Target, a DUF6876 domain-containing protein from Arundinibacter roseus: MEVQFNLNERYQQYCGTENLYQHWLPGMWFTDGAKAVAEEQQCFWLLDIIASHQLTQGVVGNYFQVWKLLRQKQGEFEVRCDDGNGKTLVSQCVWSPHFDHDLLTLWCVDGIMMVPSEY

Starting nanobody (VHH): QVQLVESGGGLVQAGDSLRVSCAGSGFTFSGYVTGWFRQAPGKEREFVASIVIPRITYYADSVRGRFTISRDNAESMMYLQMNSLKPEDTAVYYCAALEMNGHLELKPEDVDYWGQGTQVTVSS

Co-folded model of the target and the binder:
């Protein structure tokens, strides 16, 4: 019950990106590492949530955003954005019964979604 | 009206360092890939380096490890620090900008805005 795997440990080899991939929301892009996470973990919906909040009051205008997917209980997660200094900017509950990990962190920097190791 | 203006070129000796700058006006660098090309006499304009944000950069193999690109969006400035210069680095260096299209190795035909160029000459 106390599996505390940070999924990001499986993506540490992504320490830079050769490509940027366009998200459907204008002005949003993602890196090789973020693409690998979204494809391998079947979580493109997480990139959609991050992108959808870029105009949300409290998030808009924040250059550097830390996005976390945090398991609350079986199938229930919190998607949480903070400013990199511990201040929560937005939080959203999601139902994702097939996501197998407890914690995933992505960063959004100037409209570019990435795994932290690529920054 | 978009403008890119290079500065800092000059004559140096092999092994020296030189920093060239590009000042942008009429747009913000955010949302653009910006970079440097160079053109030696009688040769085609070739890609040198590009940058989107501090950790997202790309370099031509001929300059990797010797040149460092950086960008300051707040000041609308881009820089190329050129170390360990060689005579074959002699060229006119051009600042370039284009809206992101997914590629970090830029092609001349995809560039939206060019600077006028600054001459860098490396003597042996």
């Amino acid at each position: 019950m106390e599996v505390q795997f940070n999924l990001n440990e499986r993506y540490q080899q992504y320490c830079g990106t050769e490509n940027l991939y366009q998200h459907w929301l204008p002005g949003m892009w993602f890196t090789d590492g973020a693409k690998a996470v979204a494809e391998e973990q079947q979580c493109f919906w997480l990139l959609d949530i991050i992108a959808s909040h870029q105009l949300t009051q409290g998030v808009v205008g924040n250059y550097f955003q830390v996005w976390k997917l945090l398991r609350q209980k079986q199938g229930e997660f919190e998607v949480r954005c903070d400013d990199g200094n511990g201040k929560t900017l937005v939080s959203q509950c999601v139902w994702s019964p097939h996501f197998d990990h407890d914690l995933l962190t992505l960063w959004c920097v100037d409209g570019i979604m990435m795994v932290p190791s690529e920054y | 009206q978009v403008q890119l203006v290079e500065s800092g070129g000059g004559l140096v000796q092999a092994g020296d360092s030189l920093r060239v700058s590009c000042a942008g006006s009429g747009f913000t660098f955010s949302g653009y890939v910006t970079g440097w090309f160079r053109q030696a006499p009688g040769k085609e304009r070739e890609f040198v380096a590009s940058i989107v944000i501090p950790r997202i950069t790309y370099y031509a193999d001929s300059v990797r490890g010797r040149f460092t690109i950086s960008r300051d969006n707040a000041e609308s400035m881009m820089y190329l620090q050129m170390n360990s210069l060689k005579p074959e680095d002699t060229a006119v260096y051009y600042c370039a900008a284009l809206e992101m299209n997914g590629h970090l190795e830029l092609k001349p035909e995809d560039v939206d805005y060019w600077g006028q160029g600054t001459q860098v000459t490396v003597s042996s």

The site consisted mostly of target loop residues (T17, E18, N19, L20, Q22, W29, Y63, D110 and Y119), with V109, I112 and M114 in strands and E118 in a helix. The nanobody initially met the V109, I112 and Y119 patch with CDR2, the T17 to L20 stretch and W29 mainly with CDR3, and D110 with CDR1. All structures and binding outcomes here were computed, and none was measured. Residues are numbered sequentially along each chain, without an antibody numbering scheme. Every mutation was made in the nanobody, on the best design so far, called the template.

The first candidate, G102S in CDR3, was a far poorer predicted binder than the template. G102 had formed a backbone-to-backbone hydrogen bond with target L20, and with serine the complex could not be modelled reliably. Glycine allows close approach and unusual backbone angles, so even a small side chain may have disturbed this pairing.

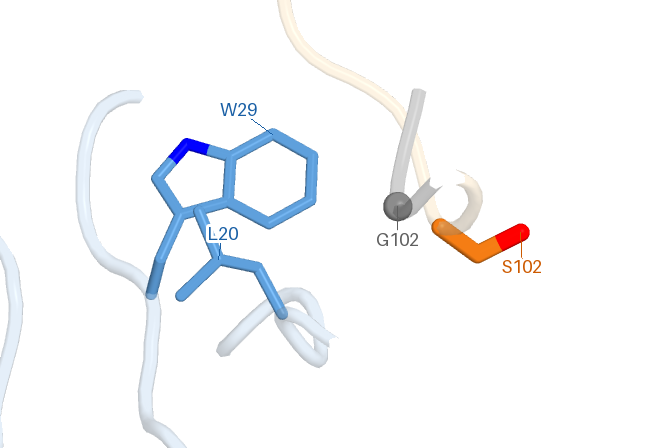
G102S near target L20 and W29, with the old side chain in gray, the new one in orange and target residues in blue. These views use one predicted model apiece and draw its polar contacts as dashes; only those that persist from model to model count as bonds in the text.

With S30N in CDR1 and V52N and P54I in CDR2, computed binding went down sharply. S30 had hydrogen-bonded to target D110, V52 had rested against target L20, and P54 had grazed target Y63. No dependable pose remained. A polar amide beside leucine or the loss of a rigid proline could each have been costly, but their effects were not separated.

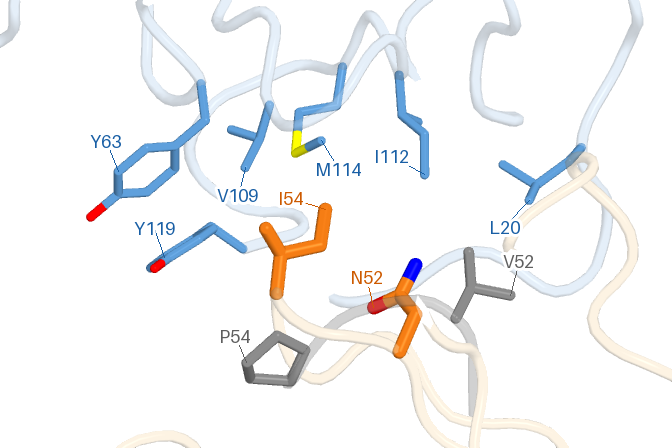
P54I and V52N, with target L20, Y63, V109, I112, M114 and Y119.

V33I in CDR1 ranked about the same as the template and was not kept. Neither valine nor isoleucine made lasting contact with the target, which probably explains why an extra carbon mattered so little.

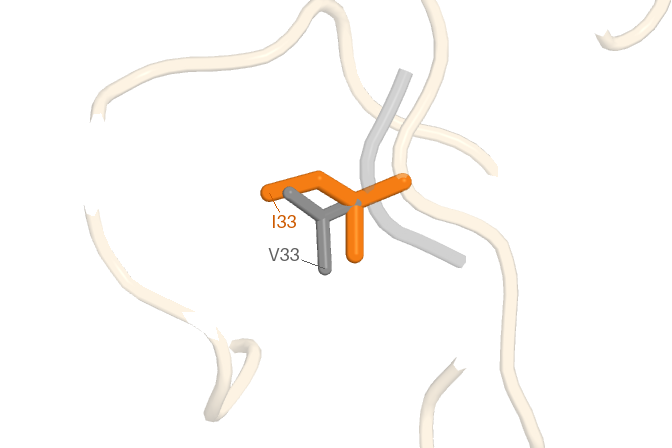
V33I, with no target residue close enough to be drawn.

Predicted affinity decreased steeply with L104Q in CDR3. The leucine had lain against target T17 and E18, whereas the glutamine candidate had no well-defined binding mode. Although both target residues are polar, their carbon atoms may offer a surface better suited to leucine than to an amide.

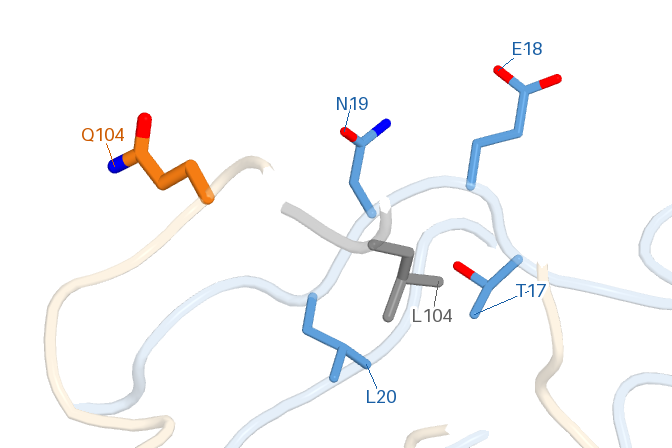
L104Q laid onto the earlier design's pose, with target T17, E18, N19 and L20.

The CDR2 mutation R55Y ranked worse. Arginine had both leaned on target Y119 and hydrogen-bonded to its backbone, and with tyrosine the placement of the nanobody became uncertain. A rigid ring presumably could not reproduce the reach and hydrogen bonding of arginine.

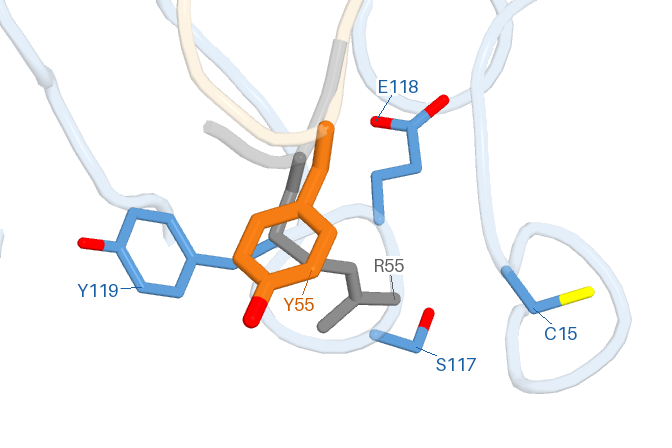
R55Y beside target C15, S117, E118 and Y119.

R55M was also expected to be a weaker binder. Methionine is long and flexible but cannot donate the side-chain hydrogen bond that arginine offered target Y119, and again no trustworthy pose emerged. Together, the two substitutions suggested a need for arginine's charged end, perhaps because Y119 ends the target chain shown and follows the acidic E118.

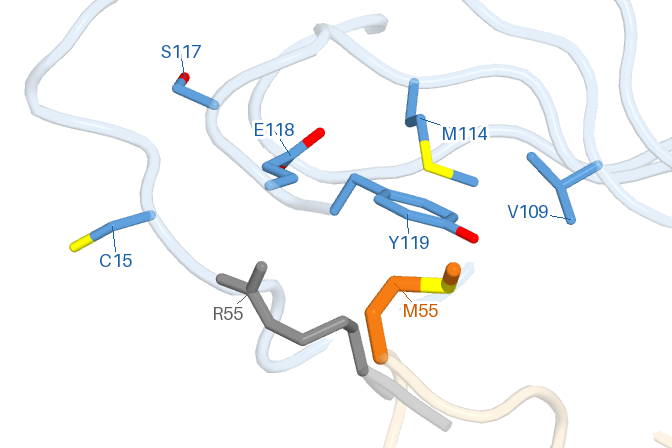
R55M beside target C15, V109, M114, S117, E118 and Y119.

For I53N in CDR2, computed binding went down. Isoleucine had nestled against target V109, I112 and Y119, while the asparagine candidate could not be placed with any certainty. Burying an amide against this largely nonpolar patch would probably cost it its hydrogen bonds to water with little in return.

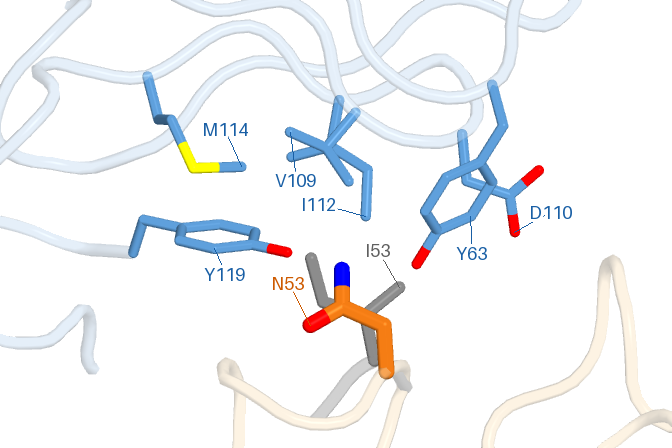
I53N, with target Y63, V109, D110, I112, M114 and Y119.

The candidate combining I53L in CDR2 with M100K and H103S in CDR3 was a better predicted binder and became the template. L53 kept the contacts with target V109 and I112, though not Y119. K100 lost the steady contact that methionine had made with target W29, and S103 brushed target E18 and N19, where histidine had made no regular contact.

Nearby, nanobody I56 shifted from target I112 to M114, and nanobody L104 gained a backbone-to-backbone hydrogen bond with target E18. Closer backbone pairing along CDR3 may have helped, but no single mutation could be credited.

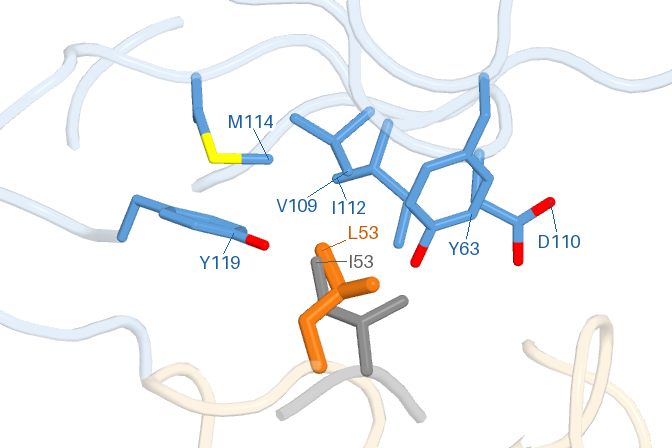
I53L, with target Y63, V109, D110, I112, M114 and Y119.

P54L in CDR2 ranked far worse than the new template. Proline had made only glancing contact with target Y119, yet replacing it left no reliable pose. So light a contact did not explain the drop. The proline may instead have shaped the loop that presents nanobody L53 and R55, which would also fit the earlier result with P54I.

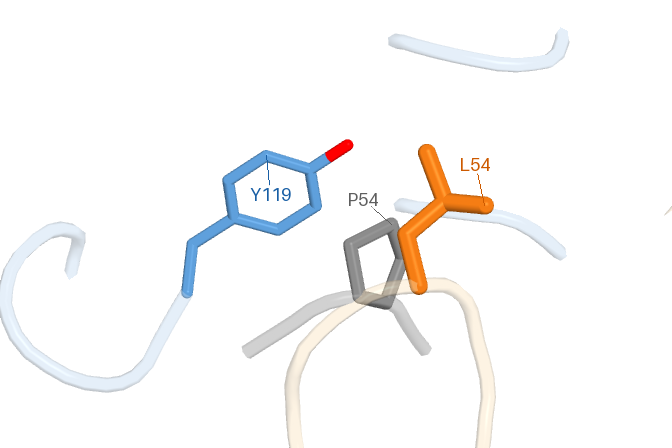
P54L beside target Y119.

Predicted affinity decreased when S30F and G31A in CDR1 were combined with S103V in CDR3. S30 and the backbone of G31 had both hydrogen-bonded to target D110, and S103 had lightly touched target E18 and N19. The resulting pose was too uncertain to assign contacts. Phenylalanine lacks the hydroxyl that suits an aspartate, although either of the other mutations could also have been responsible.

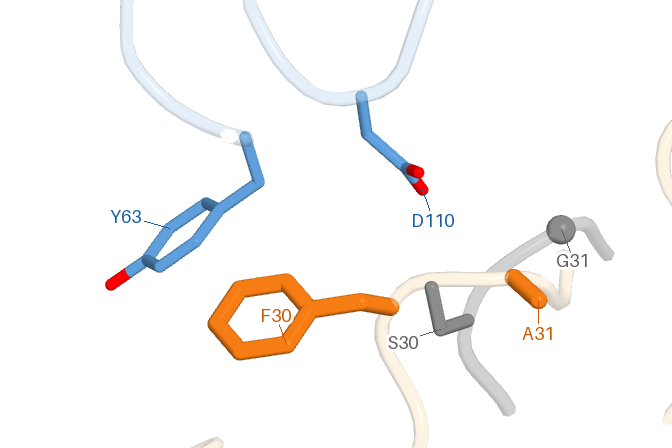
S30F and G31A, with target Y63 and D110.

L53T made a poorer predicted binder. Leucine had covered target V109 and I112, and threonine gave no settled arrangement of the two proteins. Like asparagine, it is more polar than leucine or isoleucine and offers less hydrocarbon surface, which supported the inference that this position needed a sizeable aliphatic side chain.

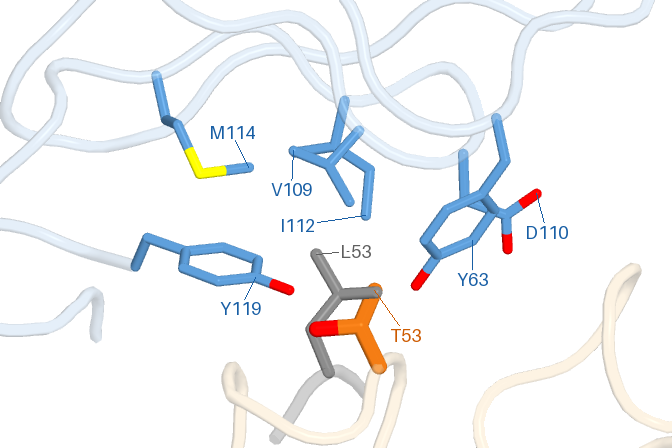
L53T, with target Y63, V109, D110, I112, M114 and Y119.

The candidate carrying G31S, Y58H and G102H, spread over all three CDRs, was expected to be a much weaker binder. In the template, the G31 backbone had bonded to target D110, Y58 had rested on target E18, and the G102 backbone had paired with target L20. None of these contacts could be established for the candidate. Given the result with serine at 102, the bulkier histidine was a likely contributor, though it was not tested alone.

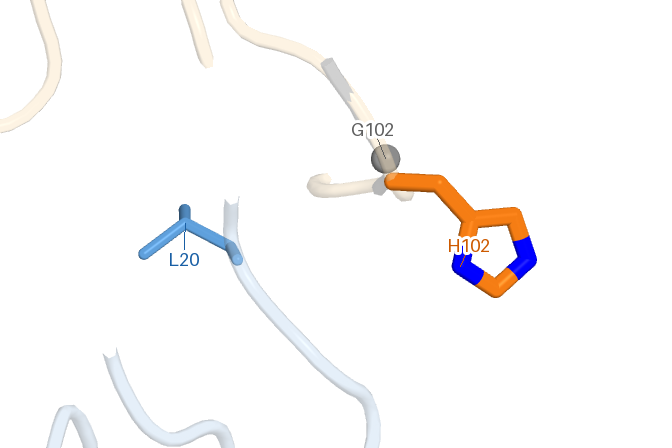
G102H beside target L20.

With L98R in CDR3, computed binding went up substantially, and this candidate became the template. Neither leucine nor arginine was in steady contact with the target, so direct contacts did not account for the gain. Elsewhere, nanobody I56 now reached target Y119, and nanobody N101 hydrogen-bonded to the backbone of target Q22. Arginine may have altered how CDR3 sat, or added favorable charge near an acidic site, but neither explanation was tested.

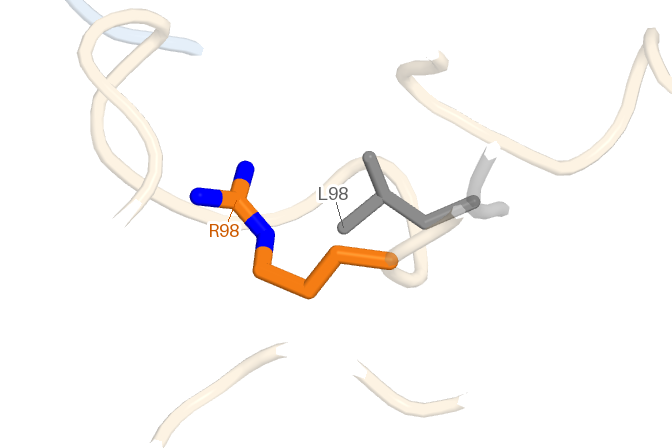
L98R, with no target residue near enough to be drawn.

L53I, K100L and G102V together ranked much worse. In this template, L53 touched target V109, I112 and Y119, while K100 lay against target L20 and W29 and hydrogen-bonded to the backbone of target D110. G102 still paired with target L20. The candidate had no credible pose. Isoleucine at 53 had been accommodated in the starting design, so suspicion fell more on the lost lysine and especially the lost glycine, though the three effects could not be told apart.

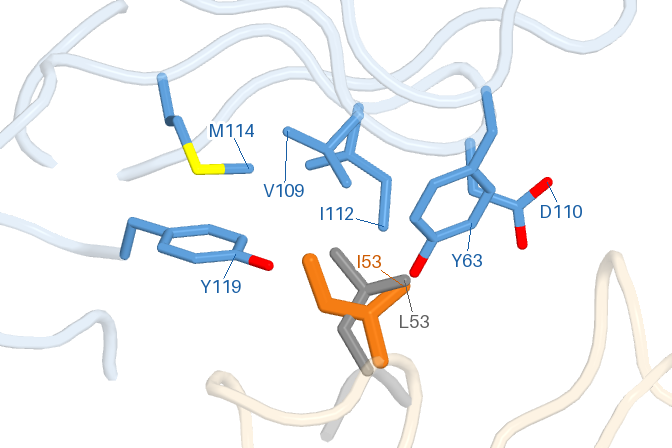
L53I, with target Y63, V109, D110, I112, M114 and Y119.

Predicted affinity increased with N101T in CDR3, and the mutation was kept. Asparagine had contacted target Q22 and hydrogen-bonded to its backbone. Threonine stayed against Q22 but formed its hydrogen bond with target W29 instead. Its short, branched side chain and hydroxyl may have fitted better between these two residues.

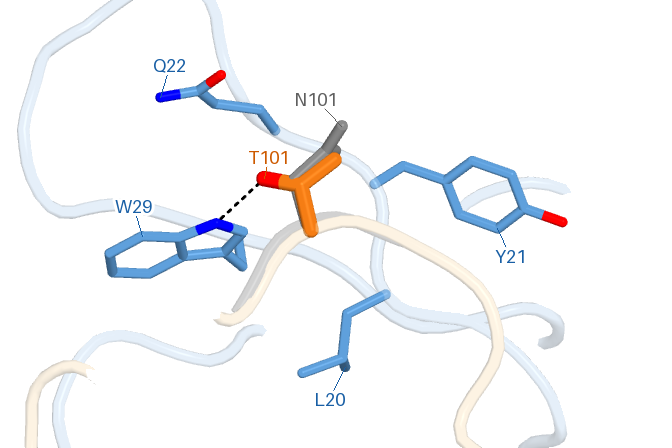
N101T, with target L20, Y21, Q22 and W29.

The best design carried I53L, L98R, M100K, N101T and H103S. It was a far better predicted binder than the starting nanobody, and its interface was modelled with confidence.

Final sequence: QVQLVESGGGLVQAGDSLRVSCAGSGFTFSGYVTGWFRQAPGKEREFVASIVLPRITYYADSVRGRFTISRDNAESMMYLQMNSLKPEDTAVYYCAAREKTGSLELKPEDVDYWGQGTQVTVSS

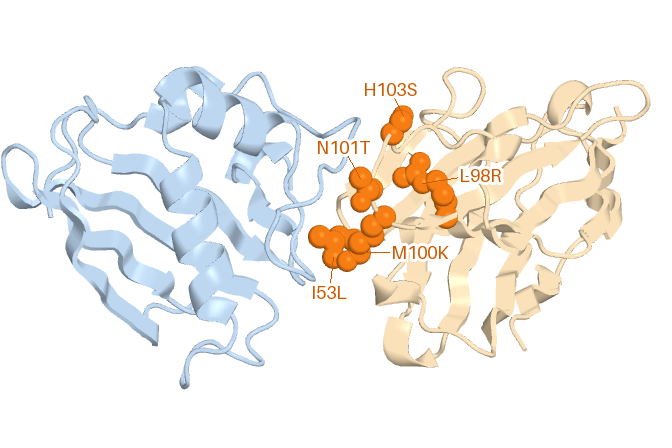
The whole final complex, with the target in pale blue, the nanobody in pale orange and side chains that differ from the start as orange spheres.

Against this target, the predictions favored a largely hydrophobic CDR2 surface. Nanobody V52 met target L20 and I112, a sizeable aliphatic residue at 53 covered target V109, I112 and Y119, and I56 met target M114 and Y119. Nanobody Y58 rested on target E18. Proline was preferred at 54, as was arginine at 55, although the final model showed that arginine against target Y119 without its earlier hydrogen bond.

In CDR3, the predictions favored glycine at 102 and leucine at 104, whose backbones paired with target L20 and E18 respectively. Threonine at 101 suited target Q22 and W29, and arginine at 98 helped without steady target contact. K100, beside target W29, and S103 were carried forward, but their individual value remained unknown. The changes to avoid, by these predictions, were small polar residues at 53, leucine at 54, tyrosine or methionine at 55, glutamine at 104, and a side chain at 102, where even serine was strongly disfavored.